The target is a DUF3297 family protein from Limnohabitans, possibly a single domain of it: MTDTTRPELPDHLSIDPRSPHFVAAIFEHDIGIRFNGKERADVEEYCISEGWIKVPAGKTVDRKGNPLMLKLKGKVEAFYK

The starting binder is a 119-residue nanobody (VHH): QVQLVESGGGLVQAGGSLRLSCAASGYTSGIKLMGWYRQAPGKERELVAGINIRYGSTYYADSVKGRFTISRDNAKNTVYLQMNSLKPEDTAVYYCAALSLERGIKMYWGQGTQVTVSS

In silico complex, binder last:
Amino acid sequence: MTDTTRPELPDHLSIDPRSPHFVAAIFEHDIGIRFNGKERADVEEYCISEGWIKVPAGKTVDRKGNPLMLKLKGKVEAFYK
Amino acid sequence: QVQLVESGGGLVQAGGSLRLSCAASGYTSGIKLMGWYRQAPGKERELVAGINIRYGSTYYADSVKGRFTISRDNAKNTVYLQMNSLKPEDTAVYYCAALSLERGIKMYWGQGTQVTVSS
Repeated sequence: MTDTTRPELPDHLSIDPRSPHFVAAIFEHDIGIRFNGKERADVEEYCISEGWIKVPAGKTVDRKGNPLMLKLKGKVEAFYK
Repeated sequence: QVQLVESGGGLVQAGGSLRLSCAASGYTSGIKLMGWYRQAPGKERELVAGINIRYGSTYYADSVKGRFTISRDNAKNTVYLQMNSLKPEDTAVYYCAALSLERGIKMYWGQGTQVTVSS
């Protein structure tokens, strides 16, 4: 069964290696995220149970040049592609 | 599409050093993370080190902390893995990987470069 080598997608996932929600094994696979039924291409962190995603606020950056992040509340689904 | 080209692998005696390089080309503006995975014969591929391209934050597997250092150049399209104090158990094919945000989370992989550490 091909899916036995892929871990279950976590409830909370971040692409930031400093985050406690960074899970290296998940990133060996392509992952899709839907927010309120629509697939998003810009999700850097999600939490399904709390119902939010974090995405960059366009090109806006802080004083260190890091993007400002928006936390958007809604229905979150994650799936392997 | 993103293409990743690794270099710097080879044969080295235990205690020695190697420096791996990975150059990314193609559509690189979506790349958020770059890093190195390794796979020894009969073992699962494992993440060795990673770097967030924008923030510069790094990740190291416990087995390599203090011995390996990941870094990037000013162009942000090339990352390096400095491997010091090499051990026979570091023997593996080392793969460069890049995480890009295009349609969700997408991973790109290089061809791999062999690192062999002799005792």

Residues are numbered sequentially along each chain, without an antibody numbering scheme. Nothing here is measured: every structure and every outcome comes from structure prediction.

The site combines a hydrophobic patch around target I15 and F27 with the acidic target residues E28, D30, D42 and E44. The binder's CDR3 covers much of it, with L99, L101, I105 and M107 supplying nonpolar contacts and K106 forming a salt bridge with target D30. Binder L33 in CDR1 and Y59 in CDR2 meet target P17, while binder Y55 rests on the target loop at N66 and P67. Each variant is built on the baseline, the best design so far, and compared with it.

## Variant 1: I105T

I105T, in CDR3, is predicted to be neutral. The isoleucine packs against target I15, F27 and I33. The smaller threonine touches target F27 and I31 and keeps the main-chain hydrogen bond with I31. The pose shifts, trading several peripheral contacts for others, which may offset the lost hydrophobic surface. The starting design remains the baseline.

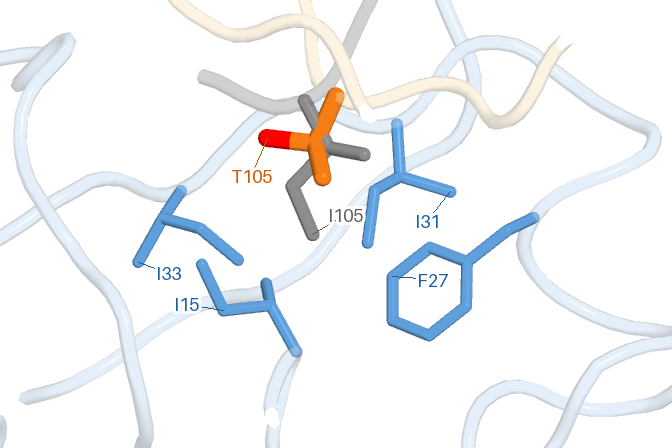
I105T beside target I15, F27, I31 and I33, with the old side chain gray, the new one orange and the target's residues blue. Dashes in these pictures mark polar contacts in a single prediction; the description keeps to bonds found in a majority of the models.

## Variant 2: Y55V, R103F, M107R

Together, Y55V, R103F and M107R are expected to reduce affinity. In CDR2, valine only grazes the target N66 and P67 that tyrosine covered. In CDR3, F103 retains the bond from its backbone to target K81, and R107 stays on target F27, adding a hydrogen bond to that residue's backbone. Lost packing or a charge beside the hydrophobic patch could be responsible. The edits are dropped.

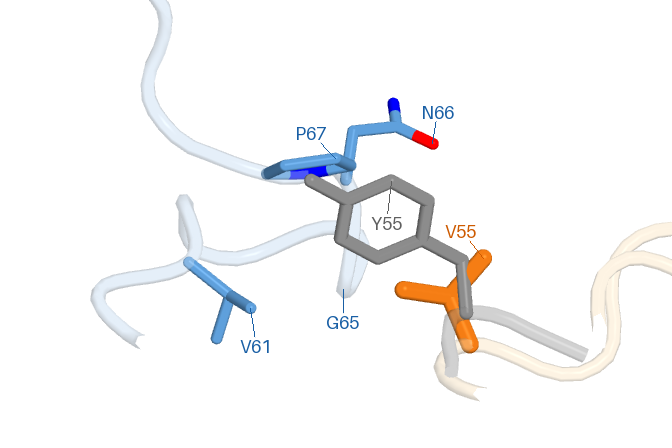
Y55V near target V61, G65, N66 and P67, with the old binder laid onto the new pose.

## Variant 3: S57F

The CDR2 edit S57F leaves predicted affinity about the same. Serine hardly reaches target R18, whereas phenylalanine lies against target R18 and N66, and framework L47 picks up target P17. These polar loop residues may offer a ring little hydrophobic burial. The baseline keeps its serine.

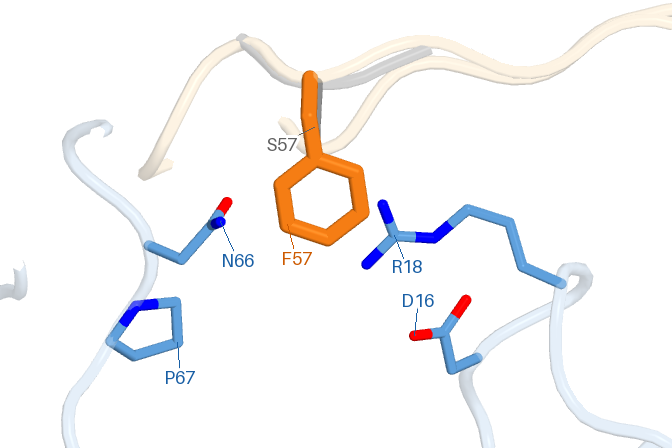
S57F near target D16, R18, N66 and P67, with the old binder laid onto the new pose.

## Variant 4: R54M, L101F

Pairing R54M with L101F is predicted to be neutral. Binder R54 has no stable partner, and methionine merely brushes target K59. F101 keeps leucine's contacts with target I15, D42 and E44 and adds V43. As the pose moves, binder M107 gains a main-chain bond with target F27, but binder K106 loses its salt bridge. Gains and losses may cancel, and neither edit is kept.

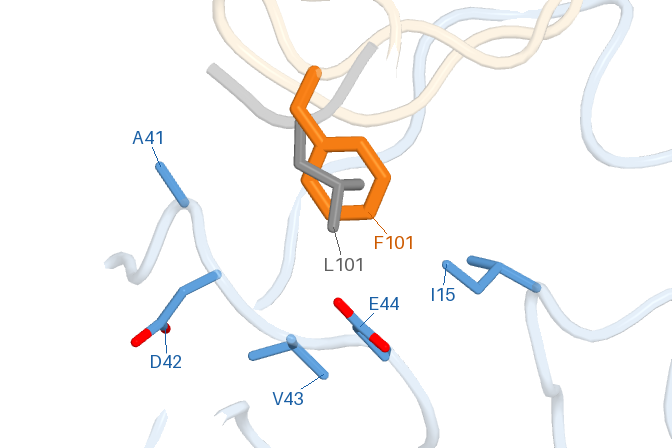
L101F among target I15, A41, D42, V43 and E44.

## Variant 5: L99Q, K106Y

L99Q with K106Y is predicted to be deleterious. The variant cannot be placed confidently on the target, so only the old contacts offer clues. Glutamine replaces a leucine seated on target I15 and F27, and tyrosine removes the charge that paired with target D30. Either loss could matter, and the baseline stands.

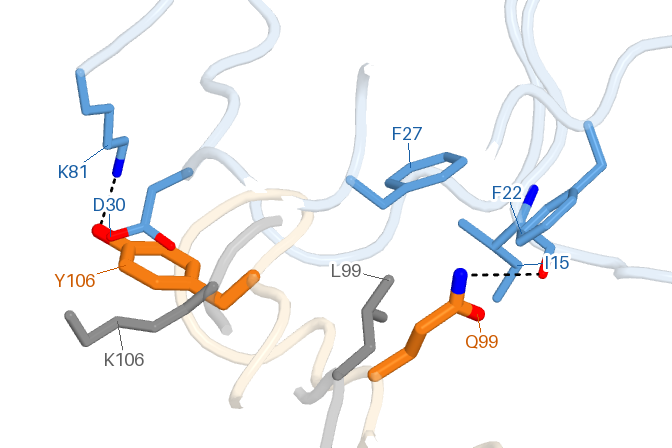
L99Q and K106Y with target I15, F22, F27, D30 and K81.

## Variant 6: L33F, I105T

Combining L33F and I105T is expected to reduce affinity. No reliable pose emerges. Because I105T alone is neutral, suspicion falls on L33F or on the pairing. Phenylalanine may be too bulky for the space where leucine meets target I15 and P17. The pair is set aside.

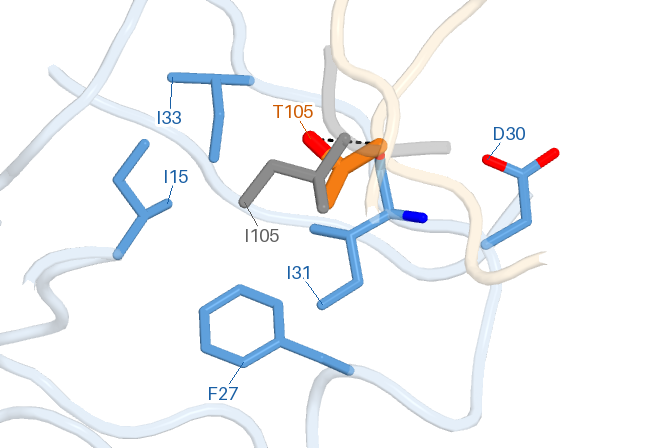
I105T with target I15, F27, D30, I31 and I33.

## Variant 7: L33F, E102D, G104L

The prediction for L33F, E102D and G104L together is deleterious. The binding pose is again uncertain. Binder E102 only skims target A41, but G104 makes a main-chain bond with target R40, and leucine may restrict the loop geometry that allows it. L33F is also present, so the cause is unresolved. None is carried forward.

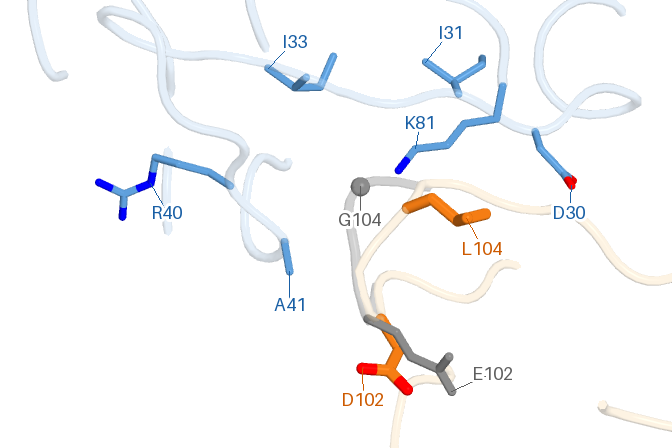
G104L and E102D near target D30, I31, R40, A41 and K81.

## Variant 8: L101R, M107E

L101R plus M107E is expected to reduce affinity sharply. The model finds no convincing pose. Arginine might seem suited to target D42 and E44, but it also replaces a contact with nonpolar target I15. Glutamate puts a negative charge where methionine covered target F27, close to the acidic E28 and D30. Either could be costly, and both are discarded.

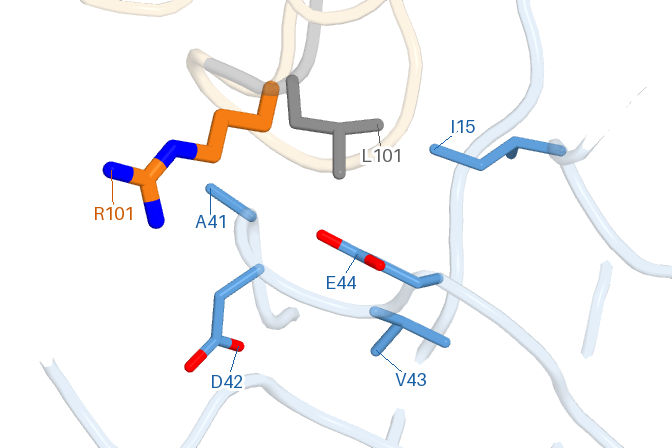
L101R with target I15, A41, D42, V43 and E44.

## Variant 9: L33H, I105T, M107L

L33H, I105T and M107L are jointly predicted to be beneficial. H33 keeps target P17 and lets go of I15. T105 holds target F27 and the main-chain bond with I31, and its backbone now bonds to target D30. L107 packs against target A24 and F27 and pairs with the F27 backbone.

In the shifted pose, binder K106 gives up its salt bridge and bonds to the backbone of target E28. Binder W109 also bonds to E28, and binder Y55 to the backbone of target G58. This network may explain the gain, though no single edit can be credited. All three enter the baseline.

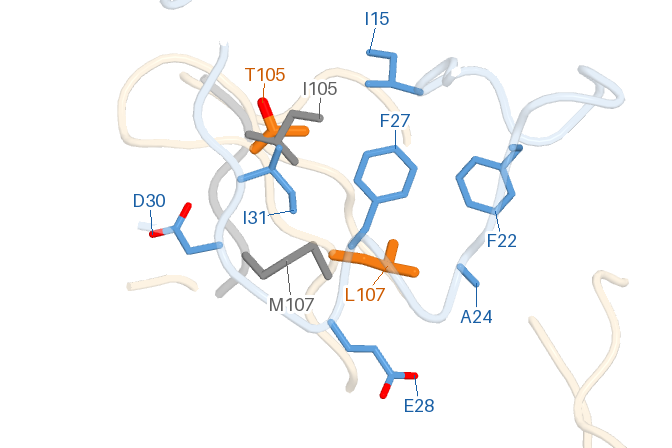
I105T and M107L with target I15, A24, F27, E28, D30 and I31.

## Variant 10: L101Q

L101Q is expected to enhance affinity substantially. In the current baseline, leucine packs only against target I15. Glutamine instead hydrogen-bonds to the backbone of target V43. An uncharged amide of this length plausibly satisfies an exposed main-chain group that leucine cannot. This single edit joins the baseline.

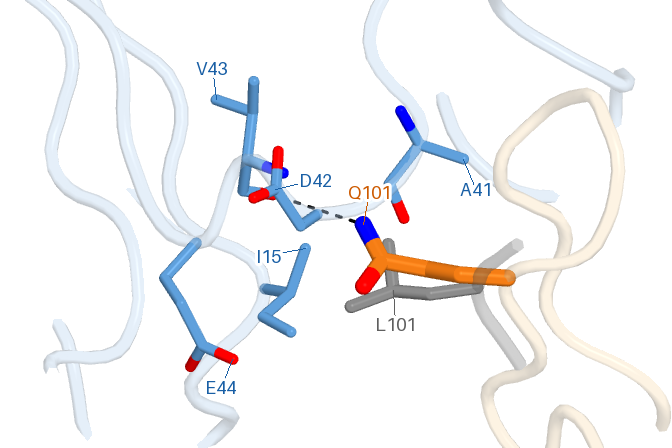
L101Q beside target I15, A41, D42, V43 and E44.

## Variant 11: T105W

T105W is predicted to be strongly deleterious. Tryptophan reaches much more of the target than threonine does, including L13, I15, I33 and Y46, and bonds to the V43 backbone. However, the bond to target D30 disappears, and binder R54 loses its contacts with target P56 and G58. The large ring may disturb how the binder sits, despite its extra contacts. Threonine stays.

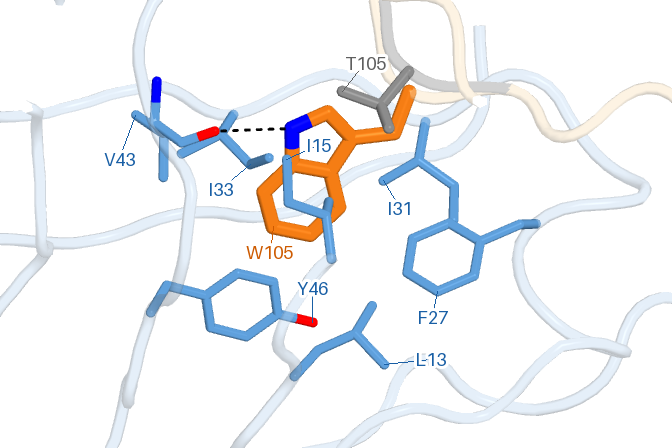
T105W among target L13, I15, F27, I31, I33, V43 and Y46.

## Variant 12: Y55I, G104P

With Y55I and G104P, predicted affinity falls steeply. Tyrosine bonds to the backbone of target G58 and packs on K59, V61 and P67, while isoleucine touches only target G65. P104 presses on target D30, which glycine barely reached. Binder T105 and K106 lose their hydrogen bonds to target D30 and E28, although the K106 salt bridge returns. Proline may distort CDR3, but its effect is not isolated. The baseline is unchanged.

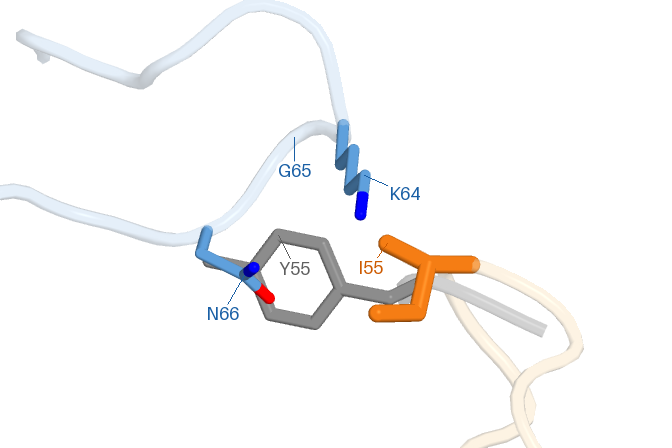
Y55I near target K64, G65 and N66, with the old binder laid onto the new pose.

## Variant 13: Y55D

Y55D is predicted to be neutral. Aspartate keeps only target P67, giving up tyrosine's bond to target G58 and its packing on K59 and V61. Those contacts seem to contribute little overall, which hints that G104P is the larger problem in the previous variant. Y55 stays in the baseline.

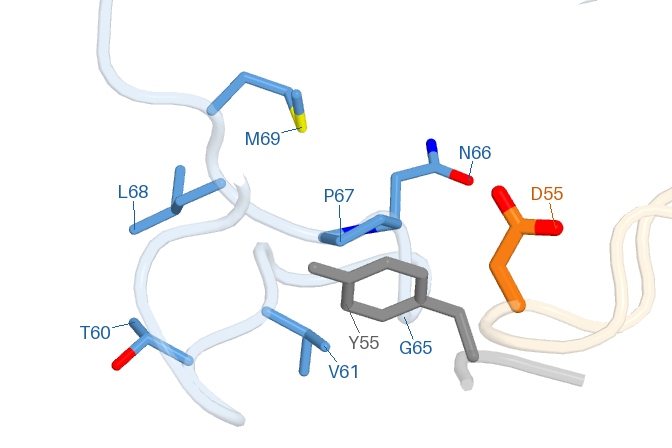
Y55D by the target loop containing V61, G65, N66 and P67.

## Variant 14: R54Y, Y59E

R54Y alongside Y59E is expected to reduce affinity. Y54 packs on target K59, replacing arginine's contacts with target P56 and G58. E59 forms a salt bridge with target R18, but loses tyrosine's packing on target P17 and sits near the like-charged target D16. Repulsion and lost packing may outweigh the new ion pair. The combination is not kept.

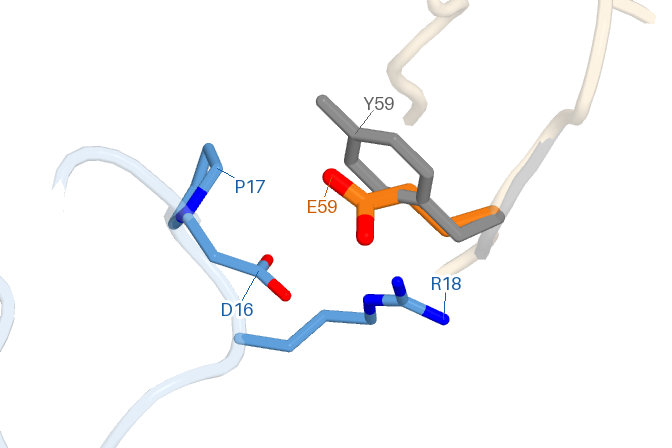
Y59E beside target D16, P17 and R18.

## Variant 15: Y59F, R103Y, T105S

The set Y59F, R103Y and T105S is predicted to be deleterious. F59 still covers target P17 and R18, Y103 is as marginal to the interface as arginine was, and S105 preserves threonine's contacts. Binder R54 loses target P56 and G58, but the contacts at the edited positions do not explain the decline. The baseline holds.

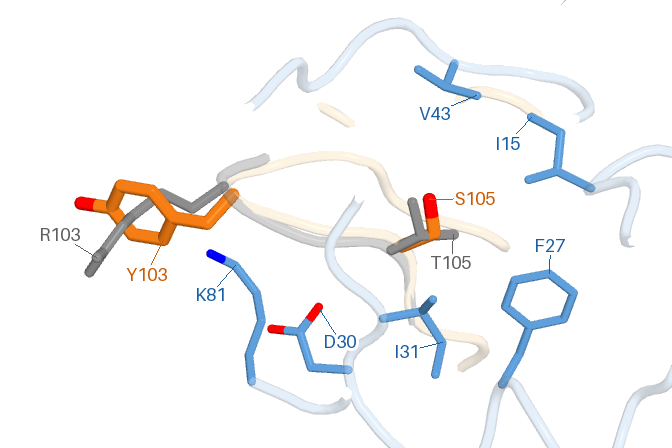
T105S and R103Y with target I15, F27, D30, I31, V43 and K81.

## Variant 16: N52R, R54Y

N52R and R54Y together are expected to enhance affinity. Asparagine scarcely touches target P67, whereas R52 packs against it and forms salt bridges with target D16 and E44. Y54 again rests on target K59, and binder S57 gains a bond to the backbone of target G65. The long, positive arginine suits the acidic pair and is the likelier contributor. Both edits enter the baseline.

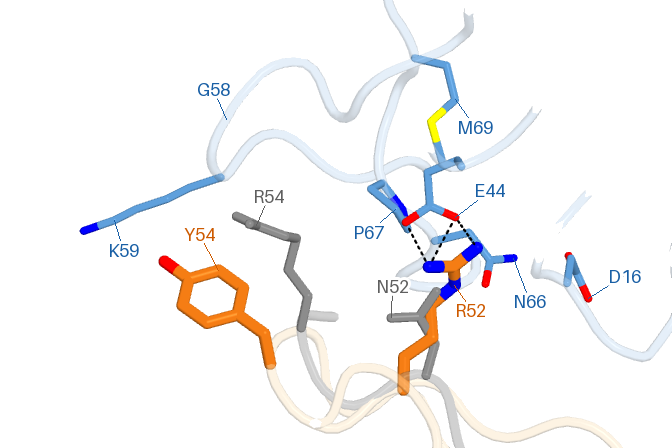
N52R and R54Y with target D16, E44, G58, K59 and P67.

## Variant 17: Y54E, K106P, L107S

A large deleterious effect is predicted for Y54E, K106P and L107S. No pose can be assigned with confidence. The edits remove a ring from target K59, a lysine bonded to target E28, and a leucine covering target A24 and F27. Proline may also bend the CDR3 stretch that pairs with the target backbone. Their shares cannot be separated, and none is retained.

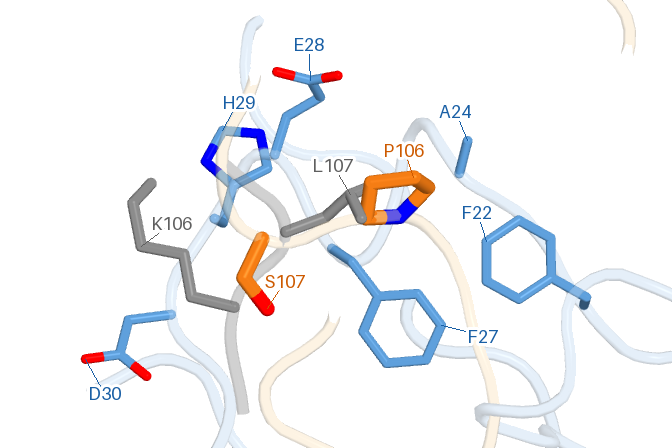
L107S and K106P near target A24, F27, E28 and D30, with the variant laid onto the earlier design's pose.

## Variant 18: R52A

R52A is expected to reduce affinity. Alanine makes no lasting target contact, so the salt bridges to target D16 and E44 vanish. Binder Y55, S57 and Q101 also lose contacts, suggesting that arginine helps seat the surrounding loops. This single edit supports a real role for R52 in the model, and arginine stays.

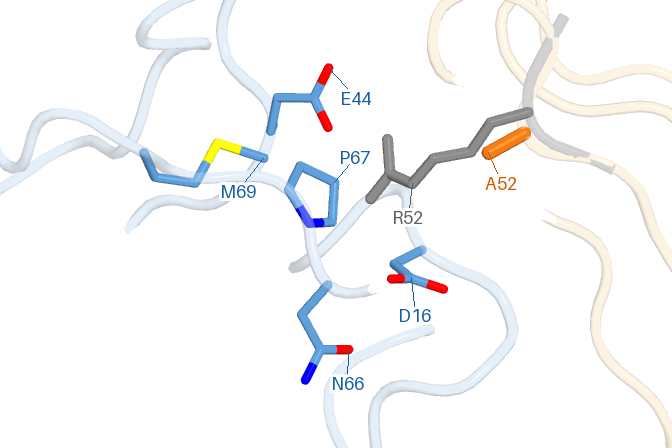
R52A near target D16, E44, N66, P67 and M69.

## Final design

The best design is variant 16, carrying L33H, N52R, R54Y, L101Q, I105T and M107L: QVQLVESGGGLVQAGGSLRLSCAASGYTSGIKHMGWYRQAPGKERELVAGIRIYYGSTYYADSVKGRFTISRDNAKNTVYLQMNSLKPEDTAVYYCAALSQERGTKLYWGQGTQVTVSS

Its modelled interface is confident, and its predicted affinity is much greater than that of the starting nanobody.

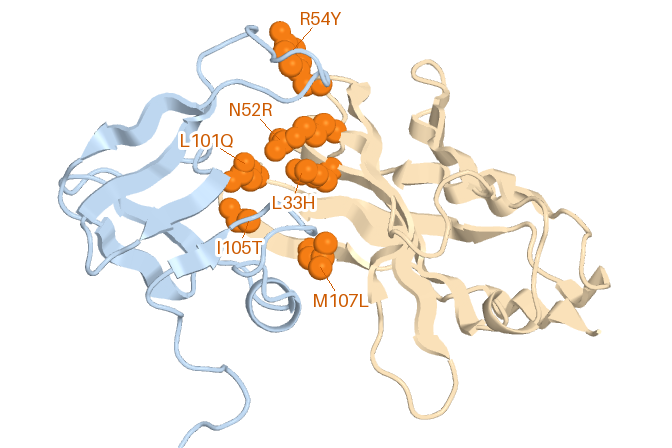
The final complex, with the target pale blue, the binder pale orange and side chains that differ from the start as orange spheres.

## What this target wants

The predictions favor a CDR3 that covers target I15 and F27 with moderately sized side chains while bonding to the target backbone. Leucines at binder 99 and 107 and threonine at 105 fill that role, with K106 and W109 bonding to target E28. The clearest single-edit evidence supports glutamine at binder 101, reaching the backbone of target V43, and arginine at 52, bridging target D16 and E44. Binder H33 and Y59 cover target P17, while position 55 tolerates either tyrosine or aspartate.

The predictions argue against tryptophan at binder 105 and show no benefit from phenylalanine at 57. With less certainty, because these edits come in combinations, they also disfavor phenylalanine at 33, glutamate at 59, polar or charged residues at 99 and 107, arginine at 101, leucine at 104, and proline at 104 or 106.